The starting design was a 71-residue, three-helix minibinder modeled against dephospho-CoA kinase from Pseudomonadota, the enzyme that completes coenzyme A synthesis.

Target sequence: MIVGLTGGIGSGKSAAAAQFAALGTPVIDVDVISHQLTAAGQPAVLAIARELGNDMLNADGSLNRAAVRSKVFEDAVARQQLEGILHPAIYEEAQRQLQEVGNTAPYCIIVVPLLFESERYQPLIDRSLLIDCEESVQIARTMQRSQMSEMEVKNIMAAQLSRETRRQLANDIISNNGSLDELQKNVIAFHQKYINPCIVSN

Starting binder sequence: MSEIKKELKEALDKAKNPEEAYIALYQYLYQILKEIEATPEKSEEQKKNIKELKEMRDIGELVIKILPPEQ

Modelled complex:
């Protein structure tokens, strides 16, 4: 079973993912995959150089990320070429890693920050898991961690999918309104639900 | 290129990790949302702003995938 993990800003999805990993659950992160695939000599980097030009590479053969960012902002055709290379490569590697997990664990976590905002990763998951907290908690945590004003955090939250909509779309929800110990208890309860067939009603 | 779009590009150039990049993206998207709310419904200006919102979300997702390694 493949579980897509997501949450809004300040919900603690990274902390939850770490706690799943500490229980021995396989955890896959699409942003980590993208970093791995954009290392020097990787097929995706070579394809980017072939399609968009060698000035997309640094001298060591790694991706010249600043050059690529400039190209993406300035040139819609180059952006489409890059999308056609990078998104399929990330998806295929995520799929390969999920296949390697196979039957070695009763479930696997894939971390997808924009899970509900995009259909790109929906074919890979069997269930969605939302790490959720009250909006006041999102604001407080984000202000403390990022040294932002309350208004700045509210503006970001207003541009994200609403908490109410996320809760409606999610198959499972873990509340993270309190301490790390409370989160751990909720993560353990979710874990036990899916490793014990007598608890799972479906 | 608008002054706000240039600011987003600069913020993304400085982002050290995906979280910082998502913050920058959503701050920019919020500004476009405010412009959409301020323009007459179904106007040509509003249609352009809605198109910009969709395009910049797609750009932001792509740029986040090509960020440098954390730390």
């Amino acid at each position: 079973m493949i579980v897509g993990l997501t949450g809004g800003i300040g919900s603690g999805k990274s902390a939850a993912a770490a706690q799943f990993a500490a229980l021995g659950t396989p955890v896959i992160d699409v942003d980590v995959i993208s970093h791995q695939l954009t290392a020097a000599g990787q097929p995706a980097v070579l394809a980017i150089a072939r399609e968009l030009g060698n000035d997309m590479l640094n001298a060591d053969g790694s991706l010249n990320r600043a050059a690529v960012r400039s190209k993406v902002f300035e040139d819609a055709v180059a952006r489409q070429q890059l999308e056609g290379i990078l998104h399929p490569a990330i998806y295929e590697e995520a799929q390969r890693q999920l296949q390697e997990v196979g039957n070695t664990a009763p479930y696997c976590i894939i971390v997808v920050p924009l899970l509900f905002e995009s259909e790109r990763y929906q074919p890979l998951i069997d269930r969605s898991l939302l790490i959720d907290c009250e909006e006041s908690v999102q604001i407080a945590r984000t202000m403390q961690r990022s040294q932002m004003s309350e208004m700045e955090v509210k503006n970001i939250m207003a541009a994200q999918l609403s908490r109410e909509t996320r809760r409606q779309l999610a198959n499972d929800i873990i509340s993270n309104n309190g301490s790390l110990d409370e989160l751990q208890k909720n993560v353990i309860a979710f874990h036990q639900k899916y490793i014990n067939p007598c608890i799972v009603s479906n | 290129m608008s002054e706000i779009k240039k600011e987003l590009k600069e913020a993304l150039d400085k982002a050290k990790n995906p979280e910082e990049a998502y913050i920058a993206l959503y701050q920019y998207l919020y500004q476009i949302l405010k412009e959409i709310e301020a323009t007459p419904e179904k106007s040509e200006e509003q249609k352009k702003n809605i198109k910009e919102l969709k395009e910049m979300r797609d750009i932001g997702e792509l740029v986040i995938k090509i960020l440098p390694p954390e730390q």

Structures were computed, and each mutation's effect was inferred from the predicted interface rather than measured.

Binder helix 1 leaned on the target's F73 and R69. Helix 2 laid Y22 against target P113 and L114, and Y26 and Y30 along the target stretch from N155 to Q160. Helix 3 set I59, L62 and I66 against a surface that included target V68, V72, R79 and L82.

## Variant 1: P18K, L29K

Our model estimated that P18K with L29K boosted binding. In helix 2, K18 kept the proline's packing against target D31 and added a salt bridge to it. L29 had only grazed target A159, whereas K29 packed there and hydrogen-bonded to its backbone, which a leucine side chain cannot do. Either lysine may have supplied the gain, and both were carried into the reference, the best design so far.

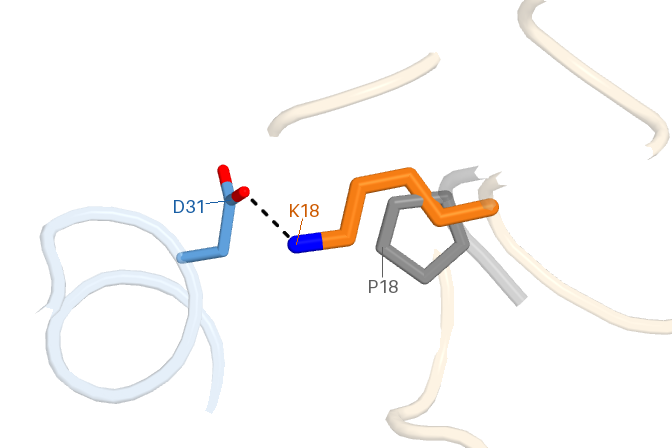
P18K beside target D31, with the old side chain gray, the new one orange and the target's residues blue. These views use one predicted model apiece and draw its polar contacts as dashes; the text follows the consensus of the predictions, so the two can differ.

## Variant 2: L8V, I66D

When L8V and I66D were modeled, the complex was greatly destabilized, and the binder could not be placed reliably. L8 in helix 1 had touched target F73, while I66 in helix 3 had nestled against target L63 and V68. Putting a carboxylate among those nonpolar groups was probably costly, though shortening L8 may also have mattered. Neither mutation was kept.

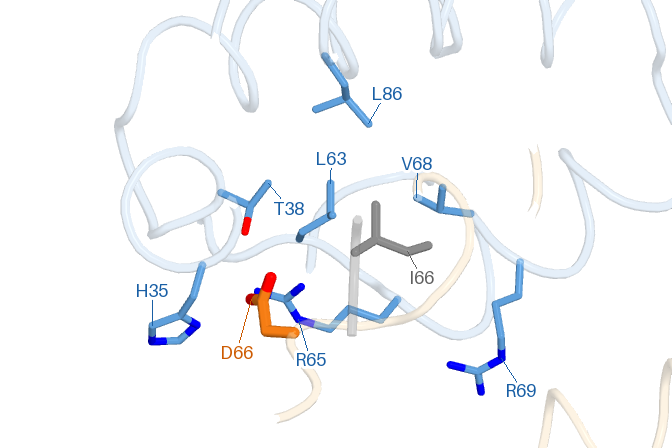
I66D among target L63, R65, V68 and R69.

## Variant 3: Y30L, L62E

For Y30L with L62E, the prediction was much weaker binding, with no dependable pose. Y30 in helix 2 had hydrogen-bonded to target N155 and lain against N155 and A158. L62 in helix 3 had fitted among target V72, R79, L82 and E83. Leucine lacks tyrosine's hydroxyl, and glutamate would face hydrophobic neighbors and another acid, so either could have hurt. The reference stood.

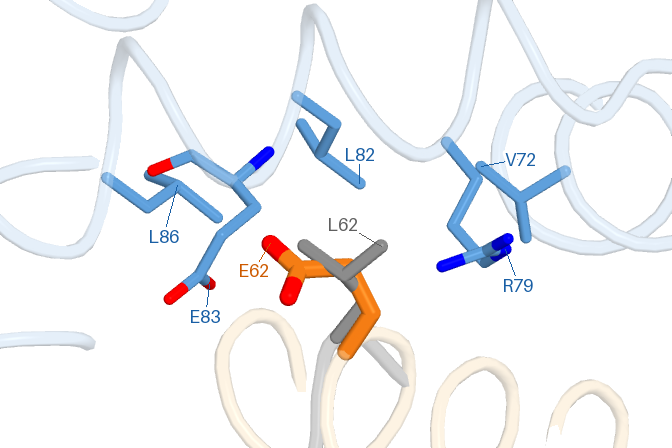
L62E with target V72, R79, L82 and E83.

## Variant 4: K18N, E55D, V63D, L67W

The model estimated that K18N, E55D, V63D and L67W together sharply diminished binding. No trustworthy pose emerged, and all four were dropped. Neutral N18 could not retain the salt bridge to target D31, and the shorter D55 may have strained the one to target R79. V63 had rested on target R69, while loop residue L67 had only brushed target R65. The individual effects could not be separated.

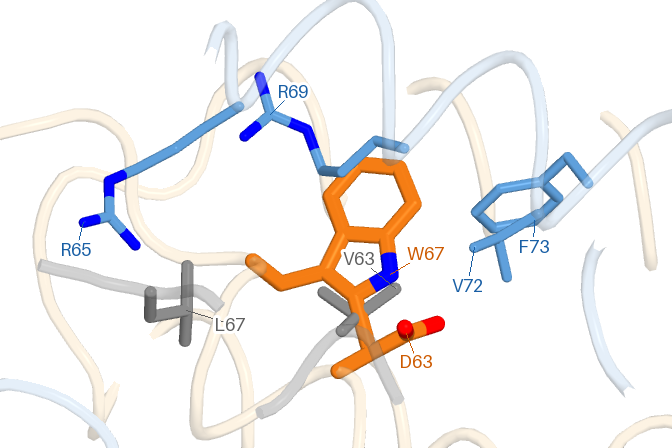
L67W and V63D near target R65, R69, V72 and F73.

## Variant 5: K5R, K29E

With K5R and K29E modeled, the complex was destabilized, so the reference was retained. In helix 1, R5 still lay against target F73 but lost the lysine's hydrogen bond to its backbone. E29 lost the bond to target A159 and scarcely reached that residue. Glutamate cannot donate a hydrogen bond to a backbone carbonyl, which may explain part of the decline.

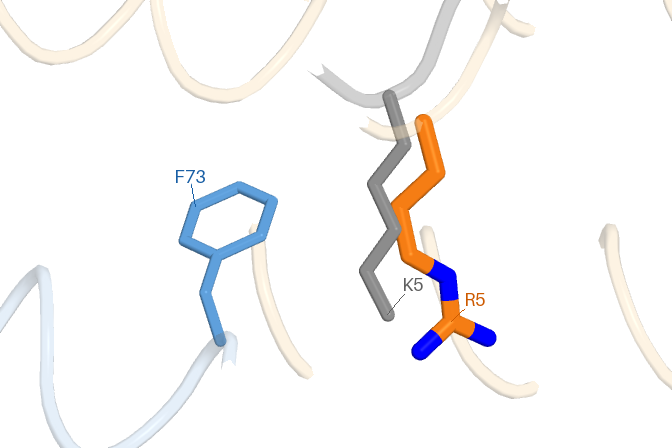
K5R beside target F73.

## Variant 6: K65L

For K65L alone, predicted binding held about level. K65 in helix 3 had formed a salt bridge with target E83 but also sat near the positive target R120. Leucine shed both interactions while still packing on target L86 and I90, so the lost attraction and relieved repulsion may have canceled. The reference stayed unchanged.

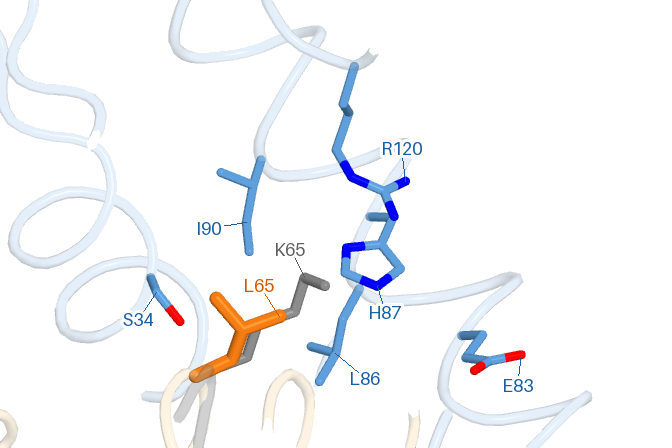
K65L among target S34, E83, L86, I90 and R120.

## Variant 7: D13E

Our model estimated that D13E strengthened binding. This helix 1 position traded a salt bridge with target R69 for a backbone hydrogen bond to it. Elsewhere, binder K18 gained a hydrogen bond to target S34 and I66 packed on target R65, while K5 and L8 lost their packing on target F73. The benefit may therefore have come from a small resettling of the binder. E13 joined the reference.

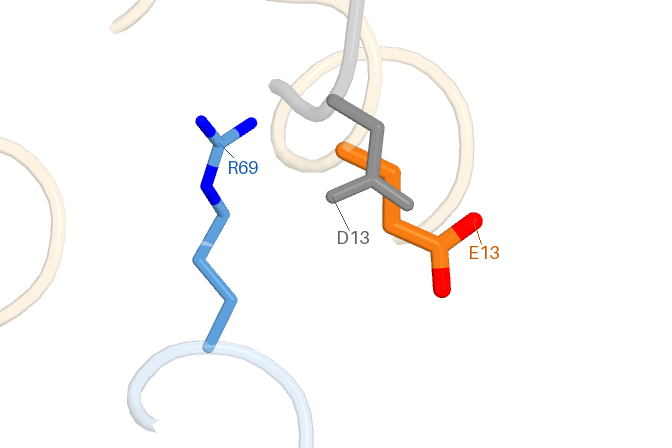
D13E beside target R69.

## Variant 8: I32K, G60A, E61L, K65L

When I32K, G60A, E61L and K65L were modeled, the complex was stabilized, and all four entered the reference. L65 gave up the salt bridge to target E83 and packed against target L86, H87 and I90. Positions 32 and 60 made no lasting target contact, and position 61 only skimmed target L114 before and after. Since K65L alone had been neutral in an earlier background, the others probably contributed, though the contacts did not show how. Alanine favors helices more than glycine does and may have steadied helix 3.

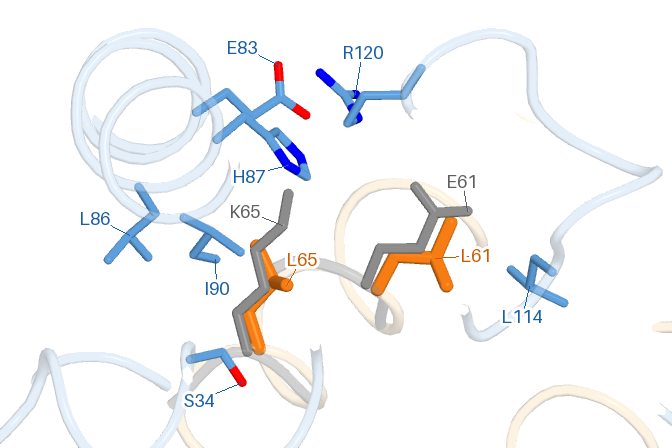
K65L and E61L with target E83, L86, H87, I90 and L114.

## Variant 9: E13H, E19P

For E13H with E19P, computed binding worsened greatly, and the pair was discarded. The binder shifted, and neither new residue held a target contact. E13 had been only loosely in touch with target R69, but E19 had packed and formed a salt bridge with target R145. Losing that charge pair near the start of helix 2 seemed the likelier cause.

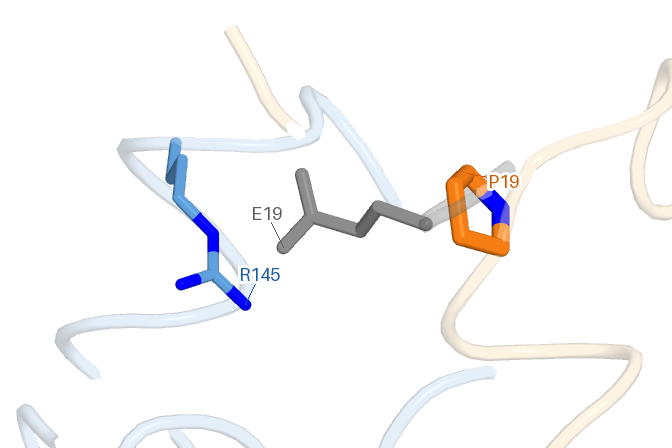
E19P beside target R145.

## Variant 10: I23H, Y26R, I66V, L67F

By our model's estimate, I23H, Y26R, I66V and L67F severely reduced binding, leaving the pose uncertain. In helix 2, I23 had packed against target M148 and I156, and Y26 against target I156, A159 and Q160. More polar replacements plausibly suited this largely nonpolar patch poorly. Valine also shortened the side chain facing target L63 and V68, while phenylalanine enlarged a peripheral loop residue. None was retained.

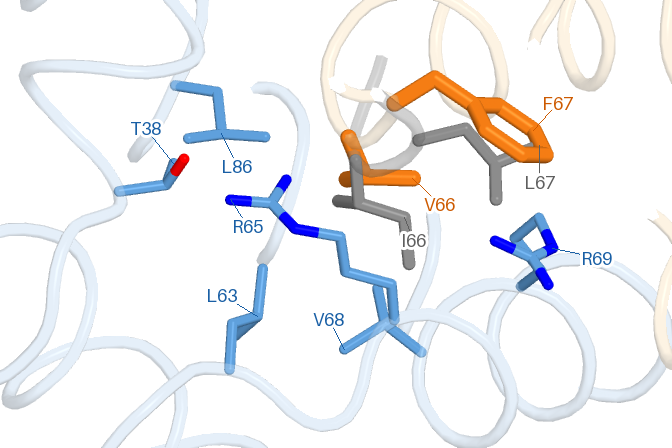
I66V and L67F near target L63, R65, V68 and R69.

## Variant 11: K9F, I23T

Modeling K9F with I23T left the complex about as stable as before. F9 in helix 1 rested on target F73, as the lysine had. The smaller T23 kept contact with target M148 but lost I156. Either both mutations were tolerated or their effects offset each other. The reference did not change.

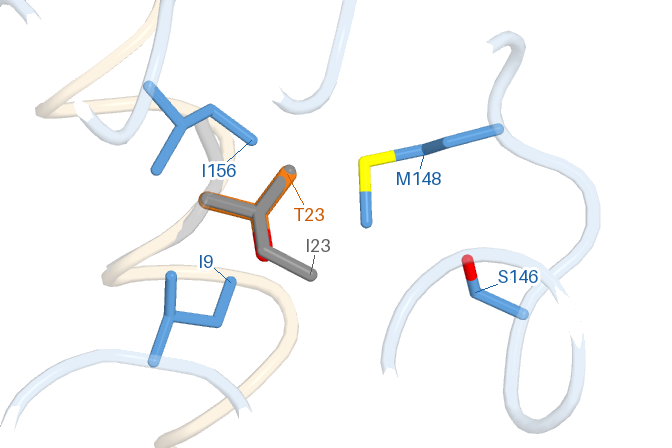
I23T with target I9, S146, M148 and I156.

## Variant 12: L12A, E13Y, E55A, D58T

The predicted consequence of L12A, E13Y, E55A and D58T was far weaker binding, without a reliable pose. The alanines cut back L12, which had packed on target F73, and E55, which had paired with target R79. Those losses may have outweighed any relief from removing D58's charge near target E83, while the effect of a bulky Y13 near target R69 remained unclear. The set was dropped.

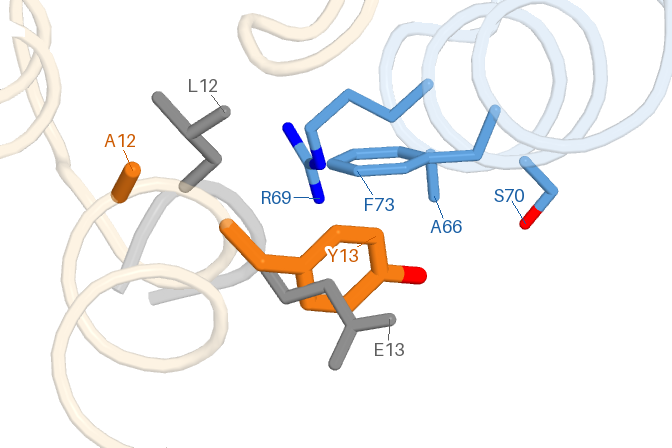
E13Y and L12A near target A66, R69, S70 and F73.

## Variant 13: V63D

Our model estimated that V63D diminished binding, and valine stayed. V63 in helix 3 had packed on target R69, and aspartate formed salt bridges with both R65 and R69. However, binder I66 lost its backbone hydrogen bond to target R65, and L65 lost contact with target H87. The new charge pairs apparently did not repay these losses and the cost of stripping water from a carboxylate.

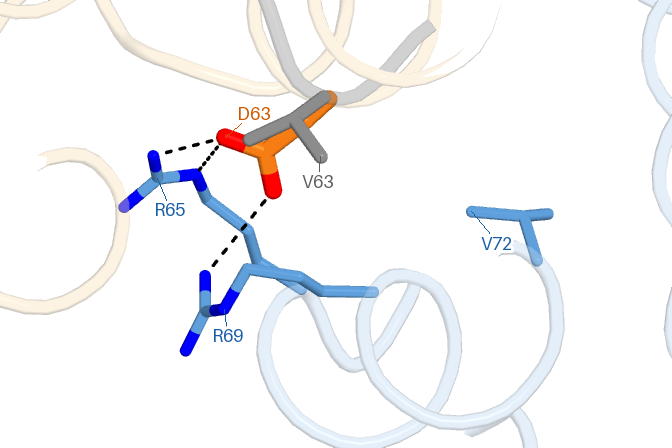
V63D with target R65, R69 and V72.

## Variant 14: Y30N, P69M

When Y30N and P69M were modeled, the complex was strongly destabilized. N30 still touched target N155 but lost the hydrogen bond to it and the packing on target A158. In the binder's tail, M69 extended the proline's contact with target H35 to D31 and V32. Losing the tyrosine's reach was a plausible cause, though a more flexible tail could have contributed. Neither mutation was adopted.

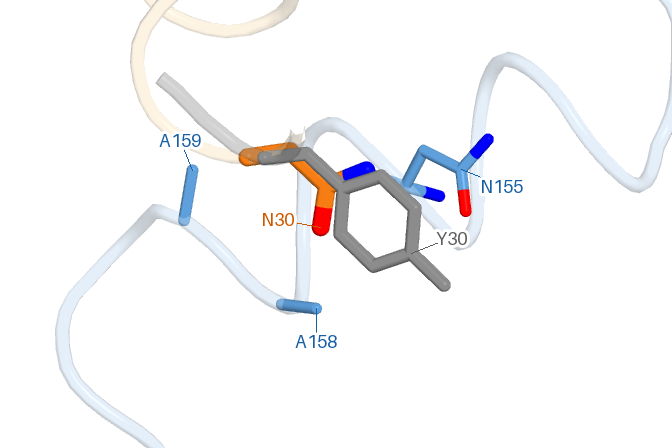
Y30N beside target N155, A158 and A159.

## Variant 15: Y30T, P68T

For Y30T with P68T, predicted binding fell steeply, and the reference stood. T30 hydrogen-bonded to the backbone of target N155 but did not reach A158. Tail residue T68 lost the proline's packing on target H35 and only grazed target R65. A small hydroxyl-bearing residue seemed a poor substitute for the aromatic ring, although the tail mutation clouded that comparison.

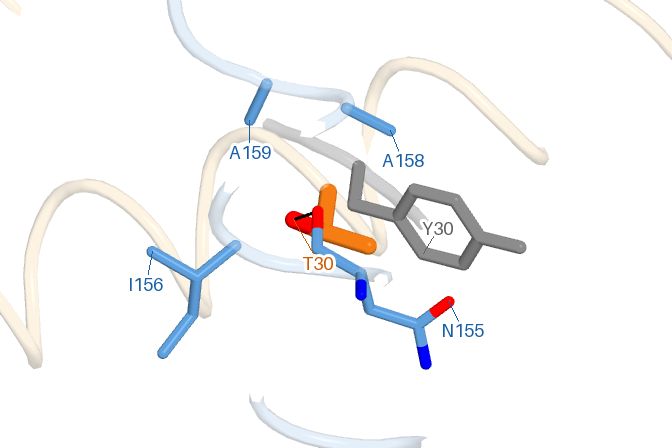
Y30T beside target N155, A158 and A159.

## Variant 16: Q27P, K29W

The model estimated that Q27P with K29W greatly weakened binding. P27 lost the glutamine's contact with target I156, and W29 left target A159 for L114 and E117. Binder Y26 also lost target I156, and Y30 lost target N155. A mid-helix proline may have distorted helix 2, or the large indole may have displaced it. Both were rejected.

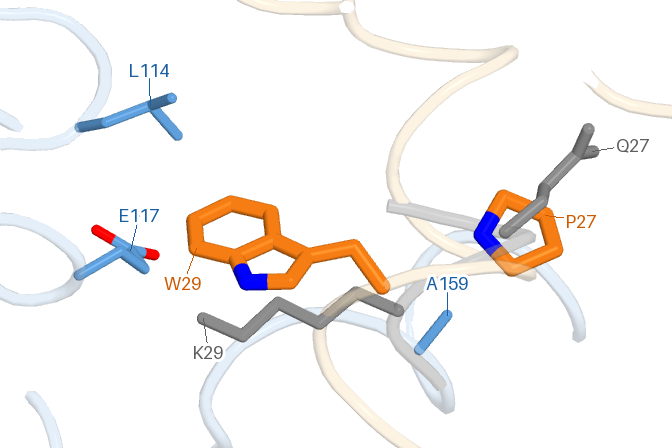
K29W and Q27P with target L114, E117 and A159.

## Variant 17: E70Q

When E70Q was modeled, the complex was essentially unaffected. Both glutamate and glutamine at this tail position made only glancing contact with target R145, suggesting that the charge mattered little. The reference kept E70.

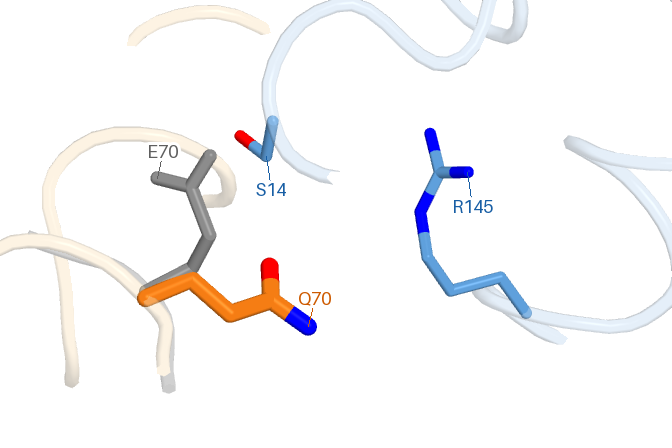
E70Q near target S14 and R145.

## Variant 18: K29R, Y30Q

For K29R with Y30Q, computed binding was far worse, and neither was kept. R29 preserved the lysine's packing on target A159 and its bond to that backbone. Q30 touched target N155 but lost both the hydrogen bond and the contact with target A158, again pointing to the missing tyrosine as the likelier cause.

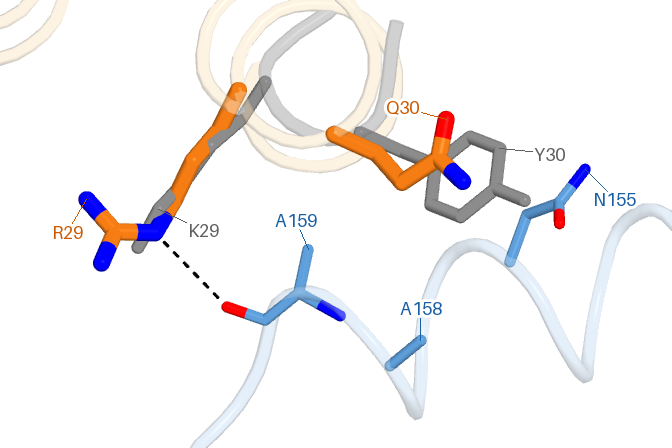
Y30Q and K29R beside target N155, A158 and A159.

## The final design and what the predictions favored

The best design was variant 8, carrying D13E, P18K, L29K, I32K, G60A, E61L and K65L. It was predicted to bind far better than the start, with a confidently modeled interface.

Final binder sequence: MSEIKKELKEALEKAKNKEEAYIALYQYKYQKLKEIEATPEKSEEQKKNIKELKEMRDIALLVILILPPEQ

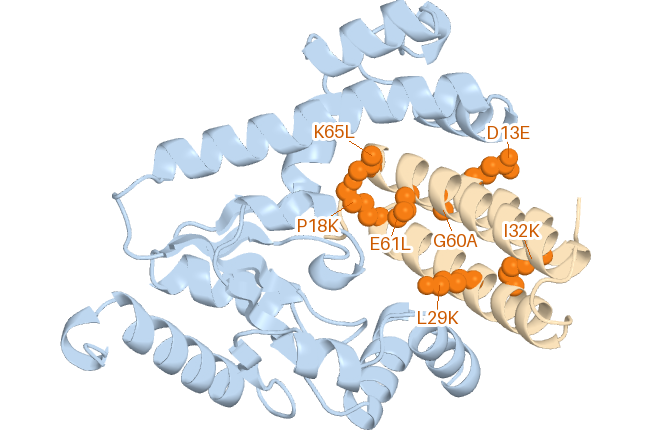
The final complex, with the target pale blue, the binder pale orange and side chains that differ from the start as orange spheres.

On helix 3, the predictions favored hydrophobic I59, L62, V63 and I66 against the target surface around V68, R69, V72, F73 and L82, joined by L12 from helix 1. On helix 2, they favored tyrosines at 26 and 30 along target N155 to Q160, with a hydrogen-bond donor such as lysine at 29 for the backbone of target A159. Around this packing, they favored K18 near target D31 and S34, and glutamates at 19 and 55 facing target R145 and R79. Binder positions 65 and 70, and possibly 9 and 23, allowed some variation.

The predictions disfavored acidic residues at binder positions 29, 62, 63 and 66, prolines at 19 and 27, and every tested replacement of Y30. Most of these came alongside other mutations, so their individual costs remained inferences. Only V63D was isolated, and it argued against trading nonpolar packing on helix 3 for charge, even where new salt bridges could form.